Client: What surface of the target does this nanobody cover?

Consultant: It lies across a patch of strands and adjoining loops, largely polar and charged, on a C-type lysozyme inhibitor domain-containing protein. All the structures and outcomes we discuss are computed, not measured.

Client: Here is the target: MIRHAAIFLLVSLCTACGSYKAVRPSAPIPVVAEAETYSVNYEAANGQRITAVYINSNSPMTVELRQGNTVESLKQIQSWAKGVEYSNLSTRWHVQEGFATLTRRGKPIVFTEIIE

And here is the starting nanobody: DVQLVESGGGLVQPGGSLRLSCAASGFTSSLYDMGWFRQAPGKEREFIGAIDADGNSQYYAVSEKGRFTISRDNSKNTLYLQMNSLRPEDTAVYYCAASENDPDEYDDPDEYDYWGQGTLVTVSS

The predicted pose of the binder on its target:
Amino acid sequence: MIRHAAIFLLVSLCTACGSYKAVRPSAPIPVVAEAETYSVNYEAANGQRITAVYINSNSPMTVELRQGNTVESLKQIQSWAKGVEYSNLSTRWHVQEGFATLTRRGKPIVFTEIIE
Amino acid sequence: DVQLVESGGGLVQPGGSLRLSCAASGFTSSLYDMGWFRQAPGKEREFIGAIDADGNSQYYAVSEKGRFTISRDNSKNTLYLQMNSLRPEDTAVYYCAASENDPDEYDDPDEYDYWGQGTLVTVSS
Repeated sequence: MIRHAAIFLLVSLCTACGSYKAVRPSAPIPVVAEAETYSVNYEAANGQRITAVYINSNSPMTVELRQGNTVESLKQIQSWAKGVEYSNLSTRWHVQEGFATLTRRGKPIVFTEIIE
Repeated sequence: DVQLVESGGGLVQPGGSLRLSCAASGFTSSLYDMGWFRQAPGKEREFIGAIDADGNSQYYAVSEKGRFTISRDNSKNTLYLQMNSLRPEDTAVYYCAASENDPDEYDDPDEYDYWGQGTLVTVSS
């Protein structure tokens, strides 16, 4: 079944060009359709920043969370209506449309996608 | 008294492997985040990696991706650093560190409250 990919268009090759605009993927669109590995920048309200590098060539898919000079890797554990979730037993990274929630030691912090 | 004692350093050939150990005493190490740093002659102390108190989350310096693995055995109060594919540039004194509180930035030495005296690793033919 499918995952989000919920992303492009996609099913009717021809589908004209106007009538269906892109409501294609609704679950988190990690921009997975075009790249095996890609990164997204995020910032929390307290100024913390994370660059998340999503590696879709891995099985299971993984994300590297980069903060400053550090990196932590998490494995995808769930992908459905609530979005995509990555974890390593203690850290969780739950990706939704336009933001992700980092939970460490039970303390969630919301990170909003930014464009640098 | 909190003490951290590194061991396992020595002379190794390029391409070789070495495992460092850090024995902790004087605190409940399973409650402390721990990390490895190194300092080469004439350089500033460099972050290598860190591991949270229960051992589930590992953090690595971006530059060291793939060659080093940090782990811990809380039943022995010991932190480990496995180093593979060693190069002459890895020659340094390696330090174990521990933090009583959750670091905001794992690569910041000021976040760590306790330090060992270091163990020398020399990579040379």

How do they meet?

Consultant: Numbering runs sequentially along each chain, with no antibody scheme. The binder's framework lies against target N69, T70 and V71, and its CDR2 loop meets target E72 and N88 through T91. CDR1 and CDR3 converge on target R105. Each trial mutates the incumbent, the best binder so far.

Client: Trial 1 makes D33Y, D54A, N56G and D102S. What happens?

Consultant: Binder D33 in CDR1 and D102 in CDR3 form salt bridges with target R105. In CDR2, D54 grazes target S90, while N56 rests on target L89 and hydrogen-bonds to N88 and S90. The variant is predicted to bind worse and has no reliable pose. Losing the acids around R105 may matter, but no mutation is isolated.

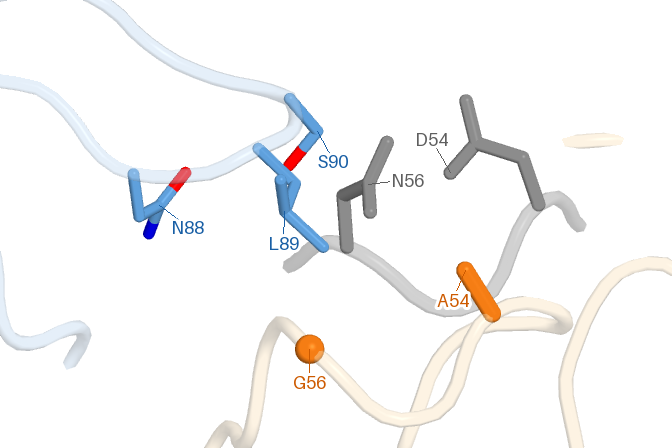
N56G and D54A near target N88, L89 and S90, with old side chains gray, new ones orange and target residues blue. Dashes in these pictures mark polar contacts in a single prediction; a bond that most other predictions lack is treated as absent in the text.

Client: Trial 2 combines D33Y, D52G, N56D and D102E.

Consultant: This alters the same salt bridges and binder N56, plus CDR2's D52, which brushes target S90 and R105. The predicted effect is negative, and the placement is uncertain. Glutamate keeps the charge at 102 but changes its reach, though any of the four mutations could be responsible.

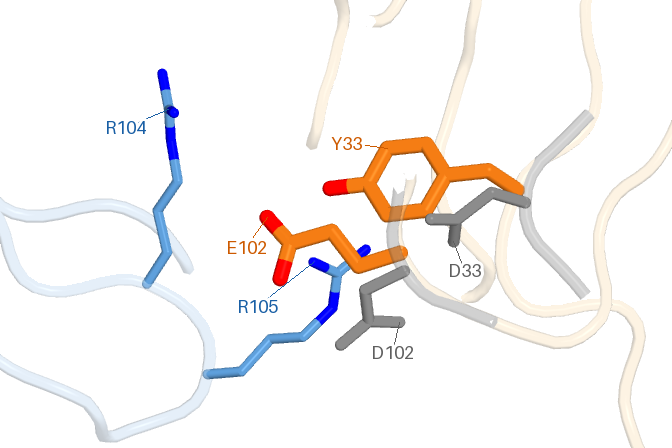
D102E and D33Y, overlaid on the incumbent's pose, near target R104 and R105.

Client: What about trial 3, with N56K, S57N, Y59F and D107T?

Consultant: Next to binder N56, S57 hydrogen-bonds to target E72, N88 and T91. Binder Y59 leans on target E72, and CDR3's D107 on target T70. This design is predicted to bind worse, with no dependable contacts to inspect. Disturbing CDR2's polar network is one possible cause.

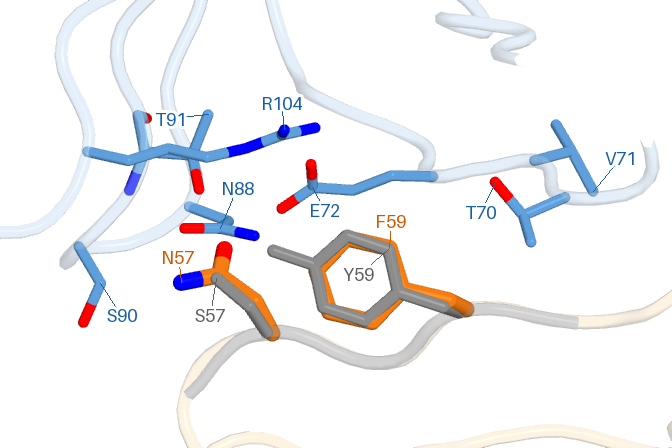
S57N and Y59F, overlaid on the incumbent's pose, near target T70, E72, N88 and T91.

Client: Trial 4 brings D33Q, S57H, D102W and Y106T.

Consultant: Besides binder S57, these replace the salt bridges to target R105 and CDR3's Y106, which hydrogen-bonds to that arginine. The predicted effect is negative, and no clear pose emerges. Lost charge pairing or added bulk could each contribute.

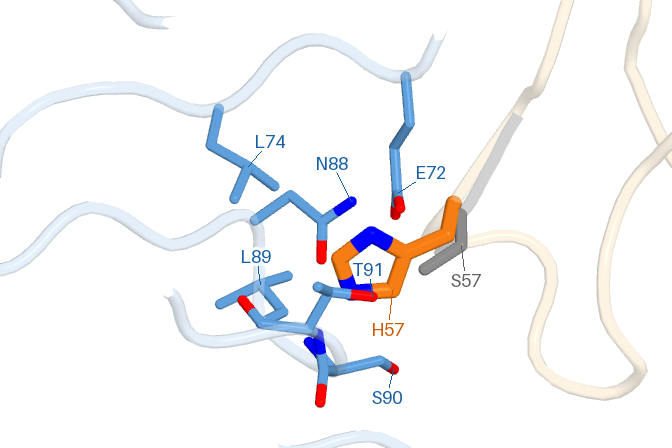
S57H, overlaid on the incumbent's pose, near target E72, N88 and T91.

Client: Trial 5 is S57G alone.

Consultant: The serine sits among target E72, N88 and T91, bonding to each. With glycine, the nanobody is predicted to bind worse and cannot be placed reliably. Removing the side chain may leave a gap or make CDR2 too flexible.

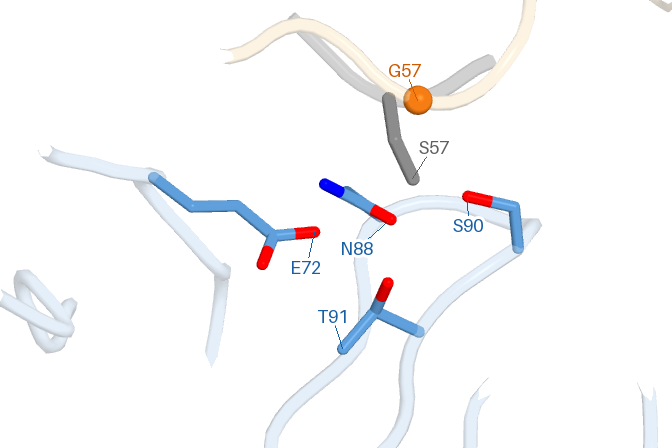
S57G beside target E72, N88, S90 and T91.

Client: And D107E, in trial 6?

Consultant: Binder D107 rests against target T70, and glutamate carries the same charge one carbon farther out. The predicted effect is negative. There is no trustworthy pose to explain it, but charge alone seems insufficient here.

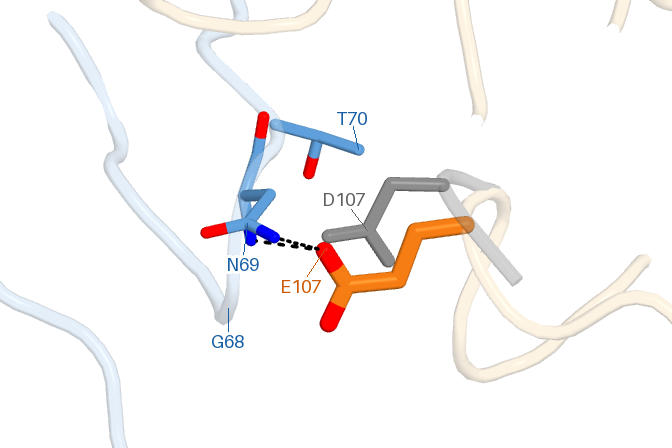
D107E beside target G68, N69 and T70.

Client: What does S57K do in trial 7?

Consultant: It replaces the small serine bonded to target E72, N88 and T91 with a long, positive side chain. The variant is predicted to bind worse, its position unresolved. Lysine could in principle pair with E72, but it may simply not fit.

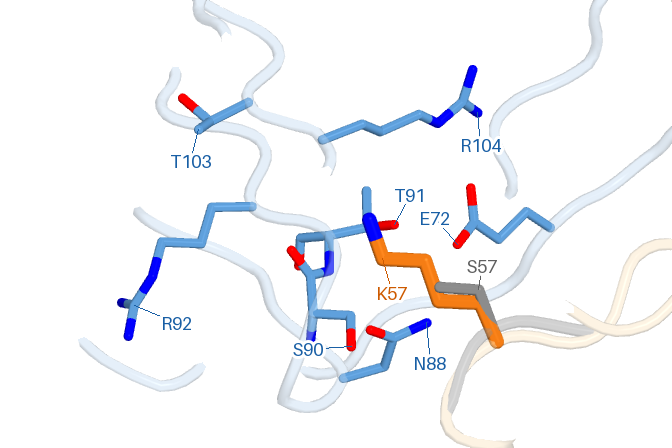
S57K, overlaid on the incumbent's pose, near target E72, N88, T91 and R104.

Client: Trial 8 makes N56S.

Consultant: Binder N56 lies on target L89, with hydrogen bonds to N88 and S90 on either side. The predicted effect is negative, with no settled pose. Serine can still hydrogen-bond, but perhaps it is too short to cover the leucine.

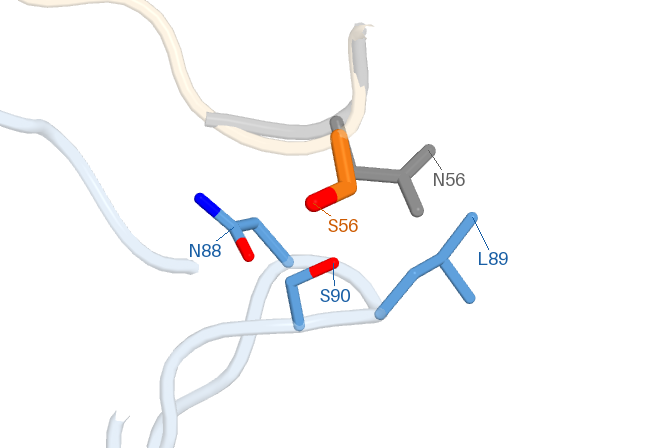
N56S, overlaid on the incumbent's pose, near target N88, L89 and S90.

Client: How does D52Y fare in trial 9?

Consultant: Binder D52 makes only glancing contact with target S90 and R105. The tyrosine version is predicted to bind worse, so the starting design remains the incumbent. Without a reliable pose, I can only suggest that the ring crowds the site or that an acid near R105 is useful.

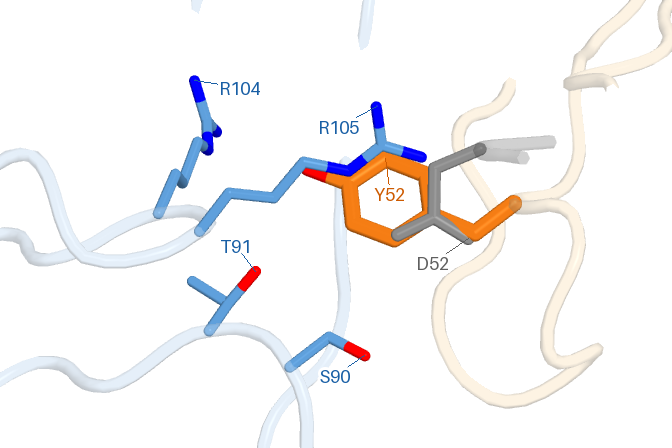
D52Y beside target S90, T91, R104 and R105.

Client: Trial 10 is Y106F.

Consultant: Binder Y106 hydrogen-bonds to target R105, and phenylalanine keeps its ring without the hydroxyl. This variant is predicted to bind better and becomes the incumbent. F106 only brushes target T70 and R105, while framework V62 gains a backbone hydrogen bond to target N69. The tyrosine's bond appears dispensable, and losing it may let the framework settle more favorably.

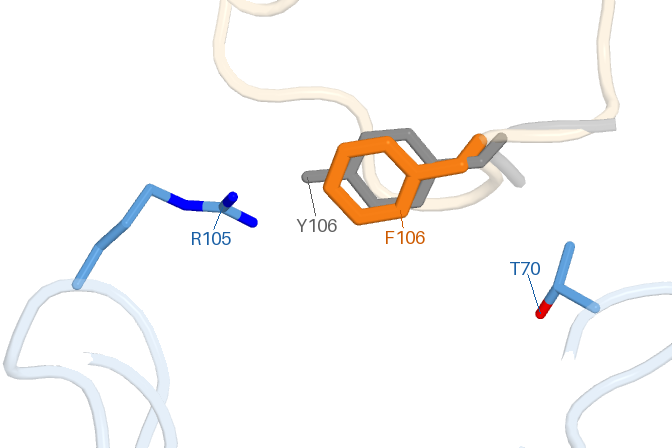
Y106F beside target T70 and R105.

Client: Trial 11 adds D54S, S57A, E105F and D110N.

Consultant: Binder D54 grazes target S90, and S57 has its bonds to target E72, N88 and T91. CDR3's E105 and D110 have no lasting target contact. The predicted effect is positive, and all four mutations carry forward.

Binder S54 now hydrogen-bonds to target S90, A57 only lightly touches the serine's former partners, F105 skims target Q48, and N110 still has no steady partner. Binder Y59 gains a hydrogen bond to target E72, and D102 a salt bridge to target K107, while binder N56 loses its bonds to N88 and S90. No single mutation earns the credit. Still, alanine's presence suggests that position 57 needs a small side chain more than a hydroxyl, at least in this combination.

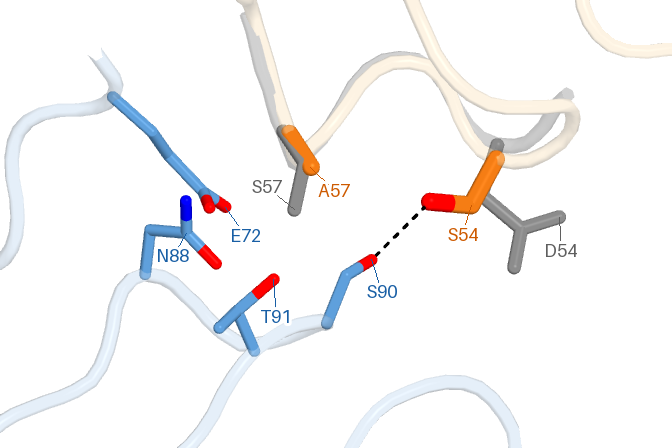
S57A and D54S beside target E72, N88, S90 and T91.

Client: What about D107Q, in trial 12?

Consultant: In the incumbent, D107 hydrogen-bonds to the backbone of target N69 and nestles against N69 and T70. The mutant is predicted to bind worse. Glutamine keeps the hydrogen bond and the T70 contact but loses the close fit against N69. As with glutamate, extra length may be the trouble.

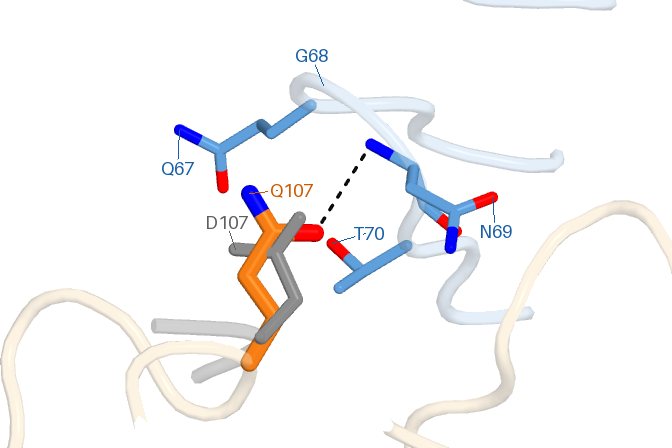
D107Q beside target Q67, G68, N69 and T70.

Client: Trial 13 makes P103V.

Consultant: CDR3's P103 hydrogen-bonds through its backbone to target R105. The predicted effect is positive, making this the incumbent. Valine keeps that bond, binder Y59 gains contact with target T70, and binder D102 loses its bridge to target K107. The local contacts don't explain the gain, though removing proline's constraint may let the loop adjust.

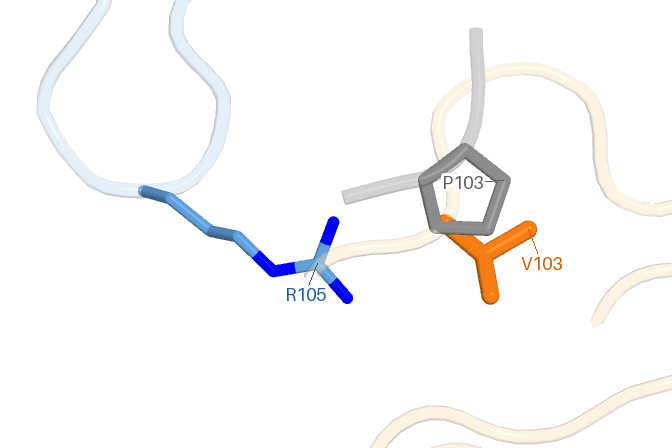
P103V beside target R105.

Client: And D107T, in trial 14?

Consultant: The aspartate fits against target N69 and T70, bonding to the N69 backbone. With threonine, the design is predicted to bind far worse, and no credible pose remains. A branched, neutral side chain may be unable to reproduce aspartate's fit against this turn.

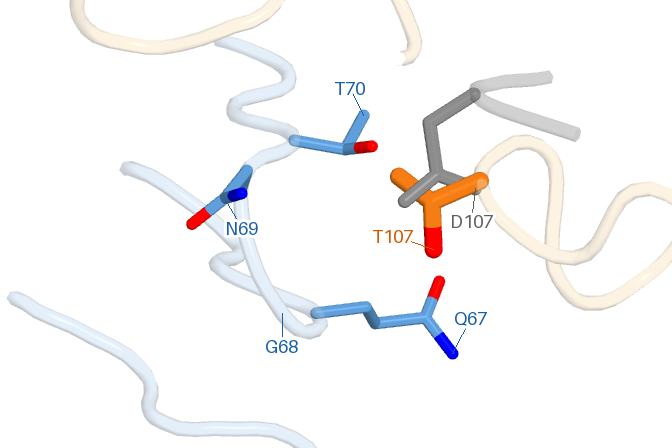
D107T beside target Q67, G68, N69 and T70.

Client: Trial 15 combines D33E, V103I, D104Y and F106S.

Consultant: Binder D33 and the V103 backbone both hold target R105. Binder D104 grazes target K107, and F106 brushes target T70 and R105. The predicted effect is strongly negative, with no dependable placement. The arrangement around R105 may be disrupted, but the four effects cannot be separated.

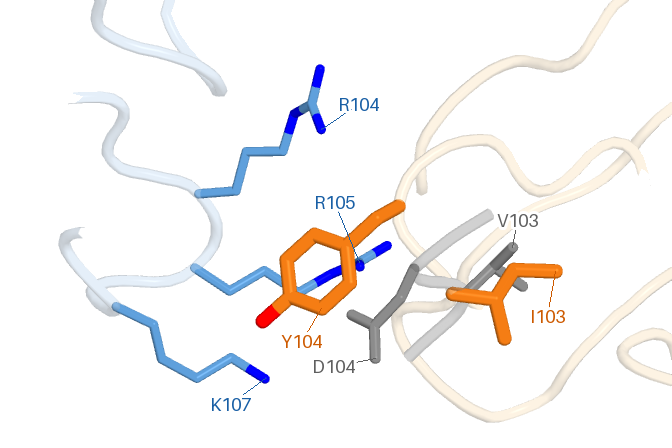
D104Y and V103I, overlaid on the incumbent's pose, near target R104, R105 and K107.

Client: Which design comes out best overall?

Consultant: The one from trial 13, carrying D54S, S57A, P103V, E105F, Y106F and D110N. It is predicted to bind far better than the start, with a confidently modelled interface.

Its sequence is: DVQLVESGGGLVQPGGSLRLSCAASGFTSSLYDMGWFRQAPGKEREFIGAIDASGNAQYYAVSEKGRFTISRDNSKNTLYLQMNSLRPEDTAVYYCAASENDVDFFDDPNEYDYWGQGTLVTVSS

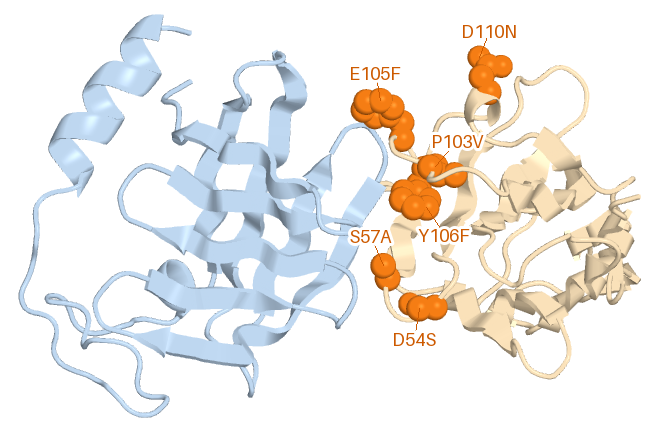
The final complex, with the target pale blue, the binder pale orange and side chains that differ from the start as orange spheres.

Client: So what does this target want from a binder?

Consultant: The predictions favor surrounding target R105 with binder aspartates at 33 and 102 and a backbone bond from 103, where valine is preferred to proline. Those acids change only in groups, so their individual importance is inferred. Binder 107 favors aspartate against target N69 and T70, and 106 favors phenylalanine over tyrosine. Binder F105 lays its ring on target Q48.

In CDR2, the favored pattern is short polar residues at 52 and 54 bonding to target S90, asparagine at 56 covering target L89, a small residue at 57, and tyrosine at 59 bonding to target E72. The framework contributes too, although no trial tests it: F47 rests on target T70, while Y60 and V62 pair backbone to backbone with target V71 and N69.

The predictions argue against glycine or lysine at binder 57, tyrosine at 52, serine at 56, and longer or branched replacements at 107. On this surface, size and shape appear to matter as much as matching charge.